# Reading a nanobody interface with RsbW

Target, the serine/threonine-protein kinase RsbW from Paracoccus: MSRTEFTIRATLEEVDGLSRSLADLARPCLPAEKLVGLEIAVAEALNNVVLHGYKGREGTISAALVIRDAAVTVEIRDRGQRVPEGALAAARSLDDLDPLVESGRGLGLIAGLSDRLDYDSGPDGNRLTLEFDRQDAAA

Starting nanobody: DVQLVESGGGLVQPGGSLRLSCAASESIAGVAFMAWYRQGPGEQRELVAVIDSDGTPSYADSVKGRFTISRDNAKNMVYLLMSNLRPEDTAVYYCNRNNKGPWGQGTQVTVSS

This is the structural model for those sequences.
Amino acid sequence: MSRTEFTIRATLEEVDGLSRSLADLARPCLPAEKLVGLEIAVAEALNNVVLHGYKGREGTISAALVIRDAAVTVEIRDRGQRVPEGALAAARSLDDLDPLVESGRGLGLIAGLSDRLDYDSGPDGNRLTLEFDRQDAAA
Amino acid sequence: DVQLVESGGGLVQPGGSLRLSCAASESIAGVAFMAWYRQGPGEQRELVAVIDSDGTPSYADSVKGRFTISRDNAKNMVYLLMSNLRPEDTAVYYCNRNNKGPWGQGTQVTVSS
């Protein structure tokens, strides 16, 4: 297992750089199909933190790339506004999205491009975890 | 089960253009995202473009600026407009719903001088 961590200011410029760094670290560990999905999902998730979590206020984003035998995990932490619970529930269904509960955050896209999505929010901030399987058996 | 039928592929010279179509057997209006994938000879299938329910597209770096994905929810259609085609774009192209099976037969795009 290896773990690489980053901390950046919550700006779109620094998010763009972080997205590329995470993708570069994941590249040797994932099939091509998963890597592009990770790039898109992670970029969207990081943009959400800047645009919706901090809404133009100053803040930090901490991210980690964790490489294990079976999976690559991206952890994204912030102290901004949490993702609304209704938006999370809608994103997990992937079908029959209700415009009234959709946040415009591409959460369904993020969930559908990752193999697993977990979200935690509490007094110490928010944590989004995206997991990508390293091998698809016979698939 | 939703069926997806790809069409519009063919033989084209480098620098040329093609528009791929994907017809869905059921409504796509509430679907979180639609996607195009491709698989070249002897290669792994790769994600090319996605378009979410709001109509916001995202692209693989290899096709940015050359390909455009769109969706027409009223017609249950997804499109991929491919411009400035290169030999490395040669592949079978598949459309997909929410990155889940089943996969269609795809449509062959061949870029050759």

The site combines helical target residues, including V36, I40, E44, L109 and L113, with a loop carrying L94, D95, L97 and P99. It is hydrophobic with acidic edges. Numbering is sequential along each chain, without an antibody scheme.

Every structure and outcome here is a computed prediction, with no experiment behind it. Each step makes one or more replacements in the reference, the best design so far, and is judged against it.

## CDR3 and the target loop

The R97Y variant, modelled with the target, appears to be a much weaker binder. Binder R97 forms a salt bridge with target D95, whereas the uncharged tyrosine lies against target P99. The nanobody shifts, gaining contacts with target P99 and E102 but losing those of binder V50 with I40 and binder N99 with G112. The salt bridge may help hold the pose.

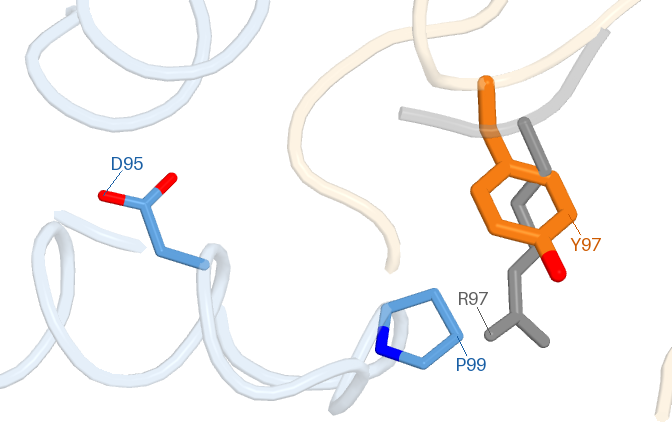
R97Y near target D95 and P99, with the old side chain gray, the new one orange and target residues blue. Only one of the repeated predictions is pictured each time, with dashes for its possible hydrogen bonds; the text counts only contacts that most of the models share.

## CDR2 and CDR1 at the helix and loop

With Y59W, predicted binding deteriorates. Both tyrosine and tryptophan at this CDR2 position only graze target I40, so the contacts do not explain the decline.

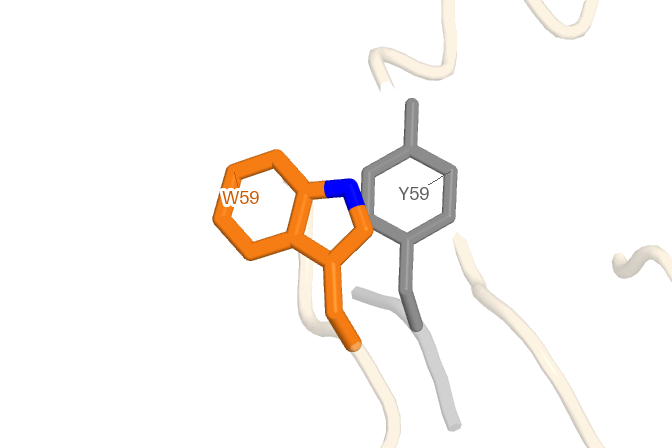
Y59W, with no target residue close enough to draw.

The binder with S58E is expected to bind far less avidly than the reference. Binder S58 rests against target I40, but with glutamate no reliable pose emerges. Repulsion from nearby target E44 is a plausible cause.

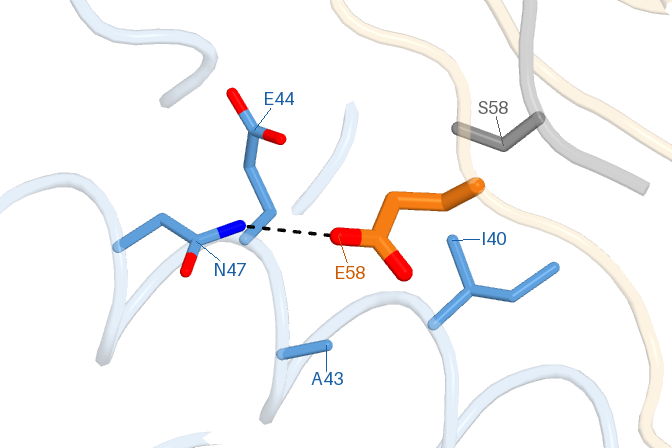
S58E with target I40, A43, E44 and N47.

G30Q is likely a setback. In CDR1, G30 makes a backbone-to-backbone hydrogen bond with target L97. Glutamine leans on L97 but loses that bond, perhaps because glycine permits a backbone shape that other residues adopt less easily.

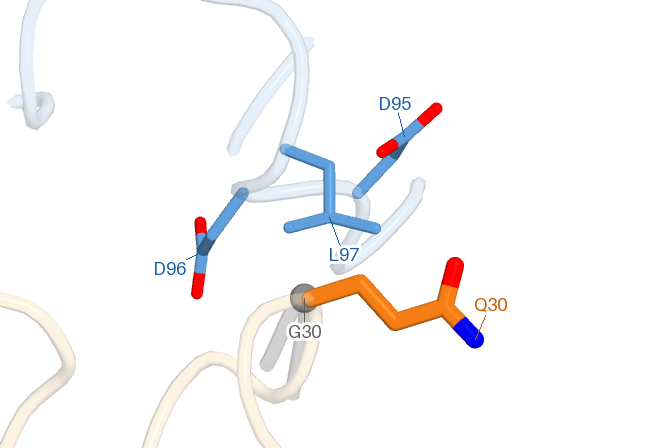
G30Q with target D95, D96 and L97.

Modelled in the complex, S58R seems a stronger binder, and it becomes the reference. Where serine reaches only target I40, arginine lies against I40, E44 and L109 and forms a salt bridge with E44. Its long hydrocarbon stem suits the hydrophobic surface and its positive tip suits the acid, consistent with the glutamate result.

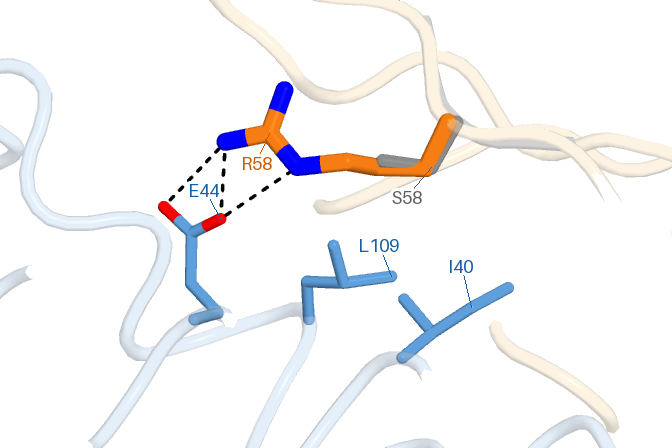
S58R with target I40, E44 and L109.

For A29I/R58K, computed binding declines. Binder A29 in CDR1 has no stable contact, and isoleucine only brushes target P99. Lysine retains target I40 and the E44 salt bridge, but gives up arginine's packing against E44 and L109. Charge alone may be insufficient, although A29I could also be responsible.

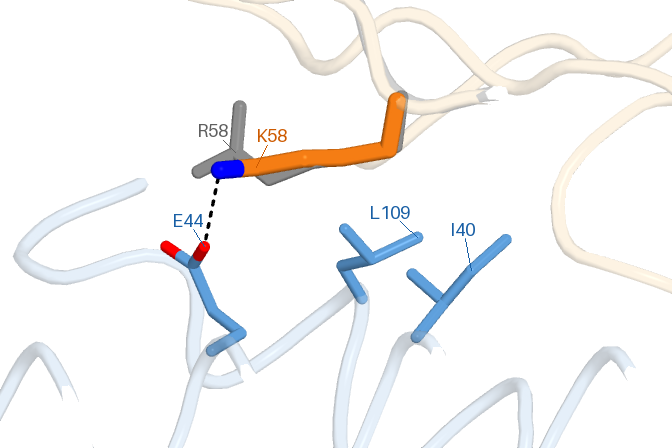
R58K with target I40, E44 and L109.

D54Q is predicted to bind about as avidly as the reference, and is not kept. This CDR2 position trades a faint contact with target G104 for an equally faint one with E102, so little seems to rest on it here.

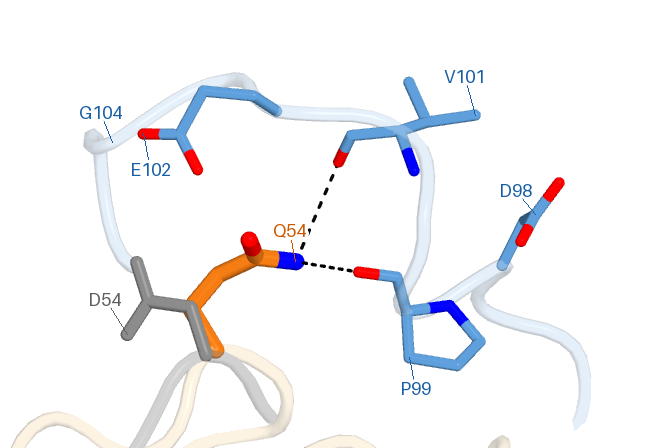
D54Q with target D98, P99, V101, E102 and G104.

## Around target L94 and the neighbouring helices

F33V/N98S is likely a large setback. Binder F33 in CDR1 covers target L109, G112 and L113, while the smaller valine reaches only L109. Binder N98 in CDR3 packs against target L94 and hydrogen-bonds to its backbone and to D95; serine bonds to the G112 backbone instead. Binder D52 gains contact with L109, but the backbone bonds from binder G30 and A32 to the target loop vanish. Either replacement could account for the loss.

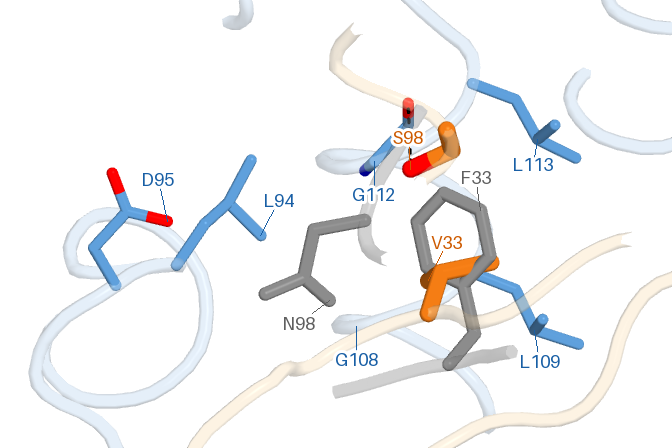
F33V/N98S with target L94, D95, G108, L109, G112 and L113.

The modelled G30L/N98Q variant looks like a weaker binder. Leucine preserves the backbone bond to target L97 and adds contact with P99. Glutamine, one carbon longer than asparagine, keeps only the bond to the target L94 backbone. Binder A32 loses its hold on L94, and binder R97 switches from target D95 to D96. The loop appears to be gripped differently, though neither replacement can be singled out.

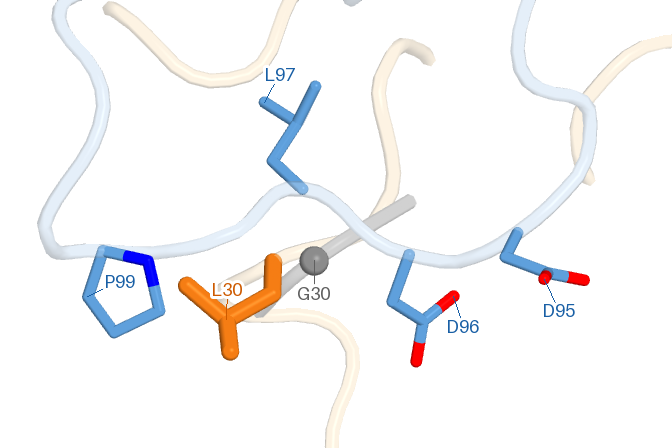
G30L with target D95, D96, L97 and P99.

With Y59F, predicted binding is essentially unchanged, and the reference stays. Binder Y59 has no stable contact in this reference, and phenylalanine only skims target I40. The hydroxyl seems dispensable.

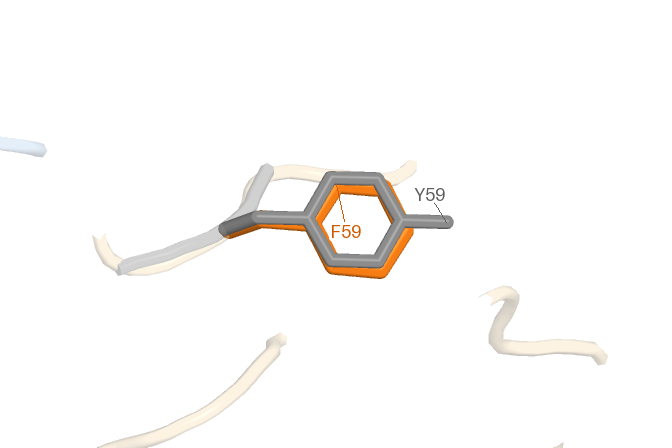
Y59F, with no target residue near enough to show.

The binder with N98K is expected to bind far less avidly. Lysine loses all of asparagine's contacts with target L94 and D95 and makes no lasting ones itself. The pose moves: binder N99 gains a bond to the target L113 backbone, while binder G30 and A32 lose their backbone bonds to the loop. This single replacement suggests that the short amide's fit matters more than a positive charge near D95.

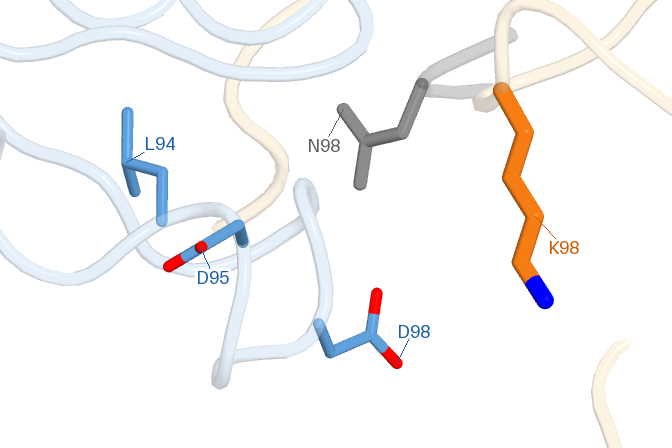
N98K with target L94, D95 and D98.

G30I/A32M is likely a change for the worse. Isoleucine keeps the backbone bond to target L97. Methionine adds L97 to alanine's contacts with target L94 and G108, but loses the backbone bond to L94. Binder R97 also loses its salt bridge, binder N98 its packing on L94, and framework Y37 its contact with target E33. The added bulk may crowd the loop, with neither replacement tested alone.

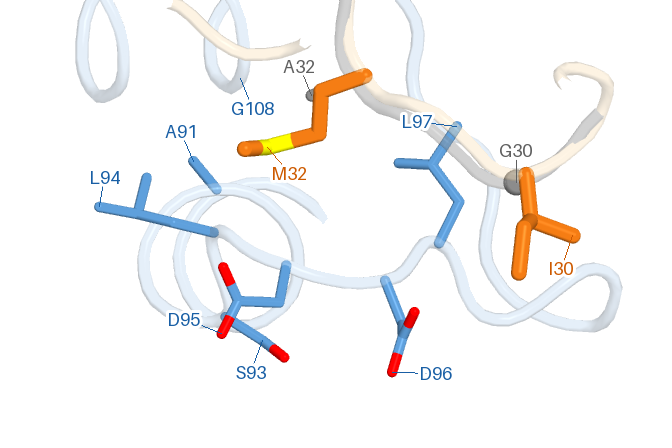
G30I/A32M with target A91, S93, L94, D95, D96, L97 and G108.

## CDR2 and CDR3 along the acidic edges

The S53I/D54Q variant appears in the model to be a stronger binder, and both replacements enter the reference. Binder S53 in CDR2 scarcely reaches target L97 and E102, whereas isoleucine sits against both and against P99. Binder Q54 replaces a faint G104 contact with a hydrogen bond to the target P99 backbone. Since D54Q alone made no evident difference, the hydrophobic isoleucine probably matters, by itself or by positioning glutamine.

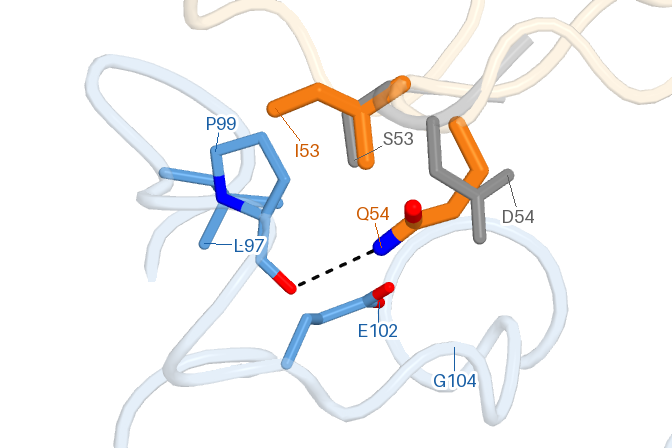
S53I/D54Q with target L97, P99, E102 and G104.

For R97K/N98K, computed binding falls sharply. Binder K97 maintains the salt bridge with target D95, but K98 again forfeits asparagine's contacts with L94 and D95. A new salt bridge from framework D61 to target R20 does not compensate. The earlier N98K result suggests that it could explain the drop, leaving R97K's effect uncertain.

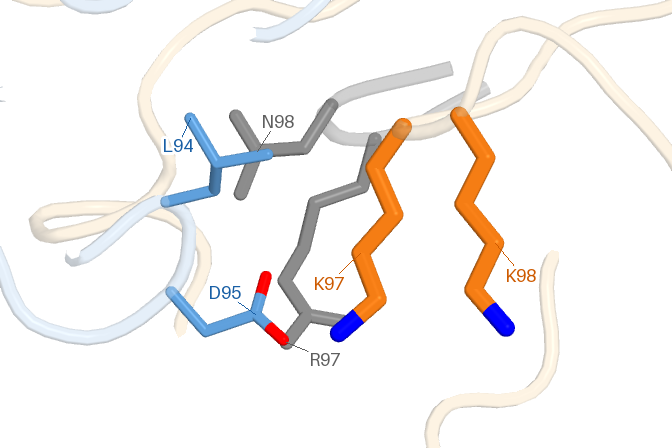
R97K/N98K with target L94 and D95.

Q54D/R58Y is predicted to bind less avidly than the reference. Aspartate gives up the target P99 bond, instead touching S103 and bonding to the G104 backbone. Tyrosine covers target I40, E44 and L109 as arginine does, but offers E44 a neutral hydrogen bond in place of a salt bridge. The lost charge pairing may matter, as may the change at binder position 54.

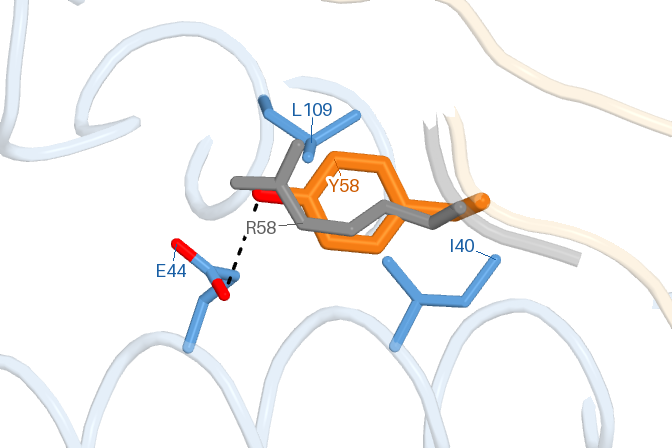
R58Y with target I40, E44 and L109.

## What the target asks of a binder

The best design carries S53I/D54Q/R58 on the starting scaffold, the arginine coming from S58R. It has a confidently modelled interface and is predicted to bind far better than the start.

Its sequence: DVQLVESGGGLVQPGGSLRLSCAASESIAGVAFMAWYRQGPGEQRELVAVIDIQGTPRYADSVKGRFTISRDNAKNMVYLLMSNLRPEDTAVYYCNRNNKGPWGQGTQVTVSS

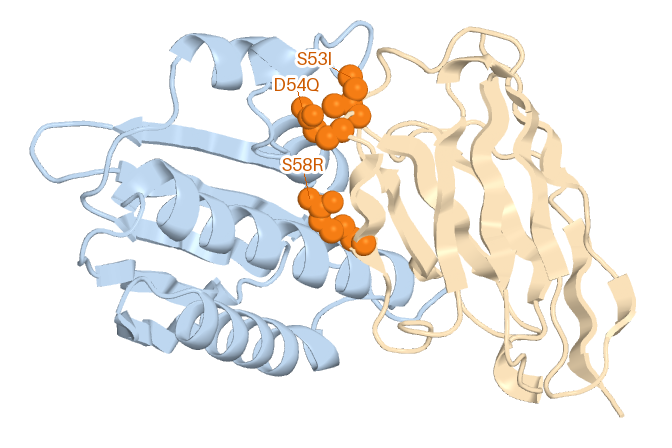
The whole final complex, with the target pale blue, the binder pale orange and side chains that differ from the start as orange spheres.

The predictions favor a long, positive side chain at binder position 58, with arginine both covering target I40 and L109 and pairing with E44. They also favor hydrophobic I53 against target L97 and P99, accompanied by Q54.

At the target's L94–D95 segment, they favor keeping the binder's short amide N98 and positive R97. Small G30 and A32 supply backbone bonds to the loop, and aromatic F33 covers target L109 to L113, although evidence for A32 and F33 comes only from paired replacements. Binder L47, V50 and A60 add hydrophobic contact with target V36 and I40, but are untested.

The modelled results argue against glutamate at binder position 58, lysine at 98, tyrosine at 97, tryptophan at 59 and added bulk at 30. Extra packing seems most useful where it leaves the hydrogen bonds to the target loop intact.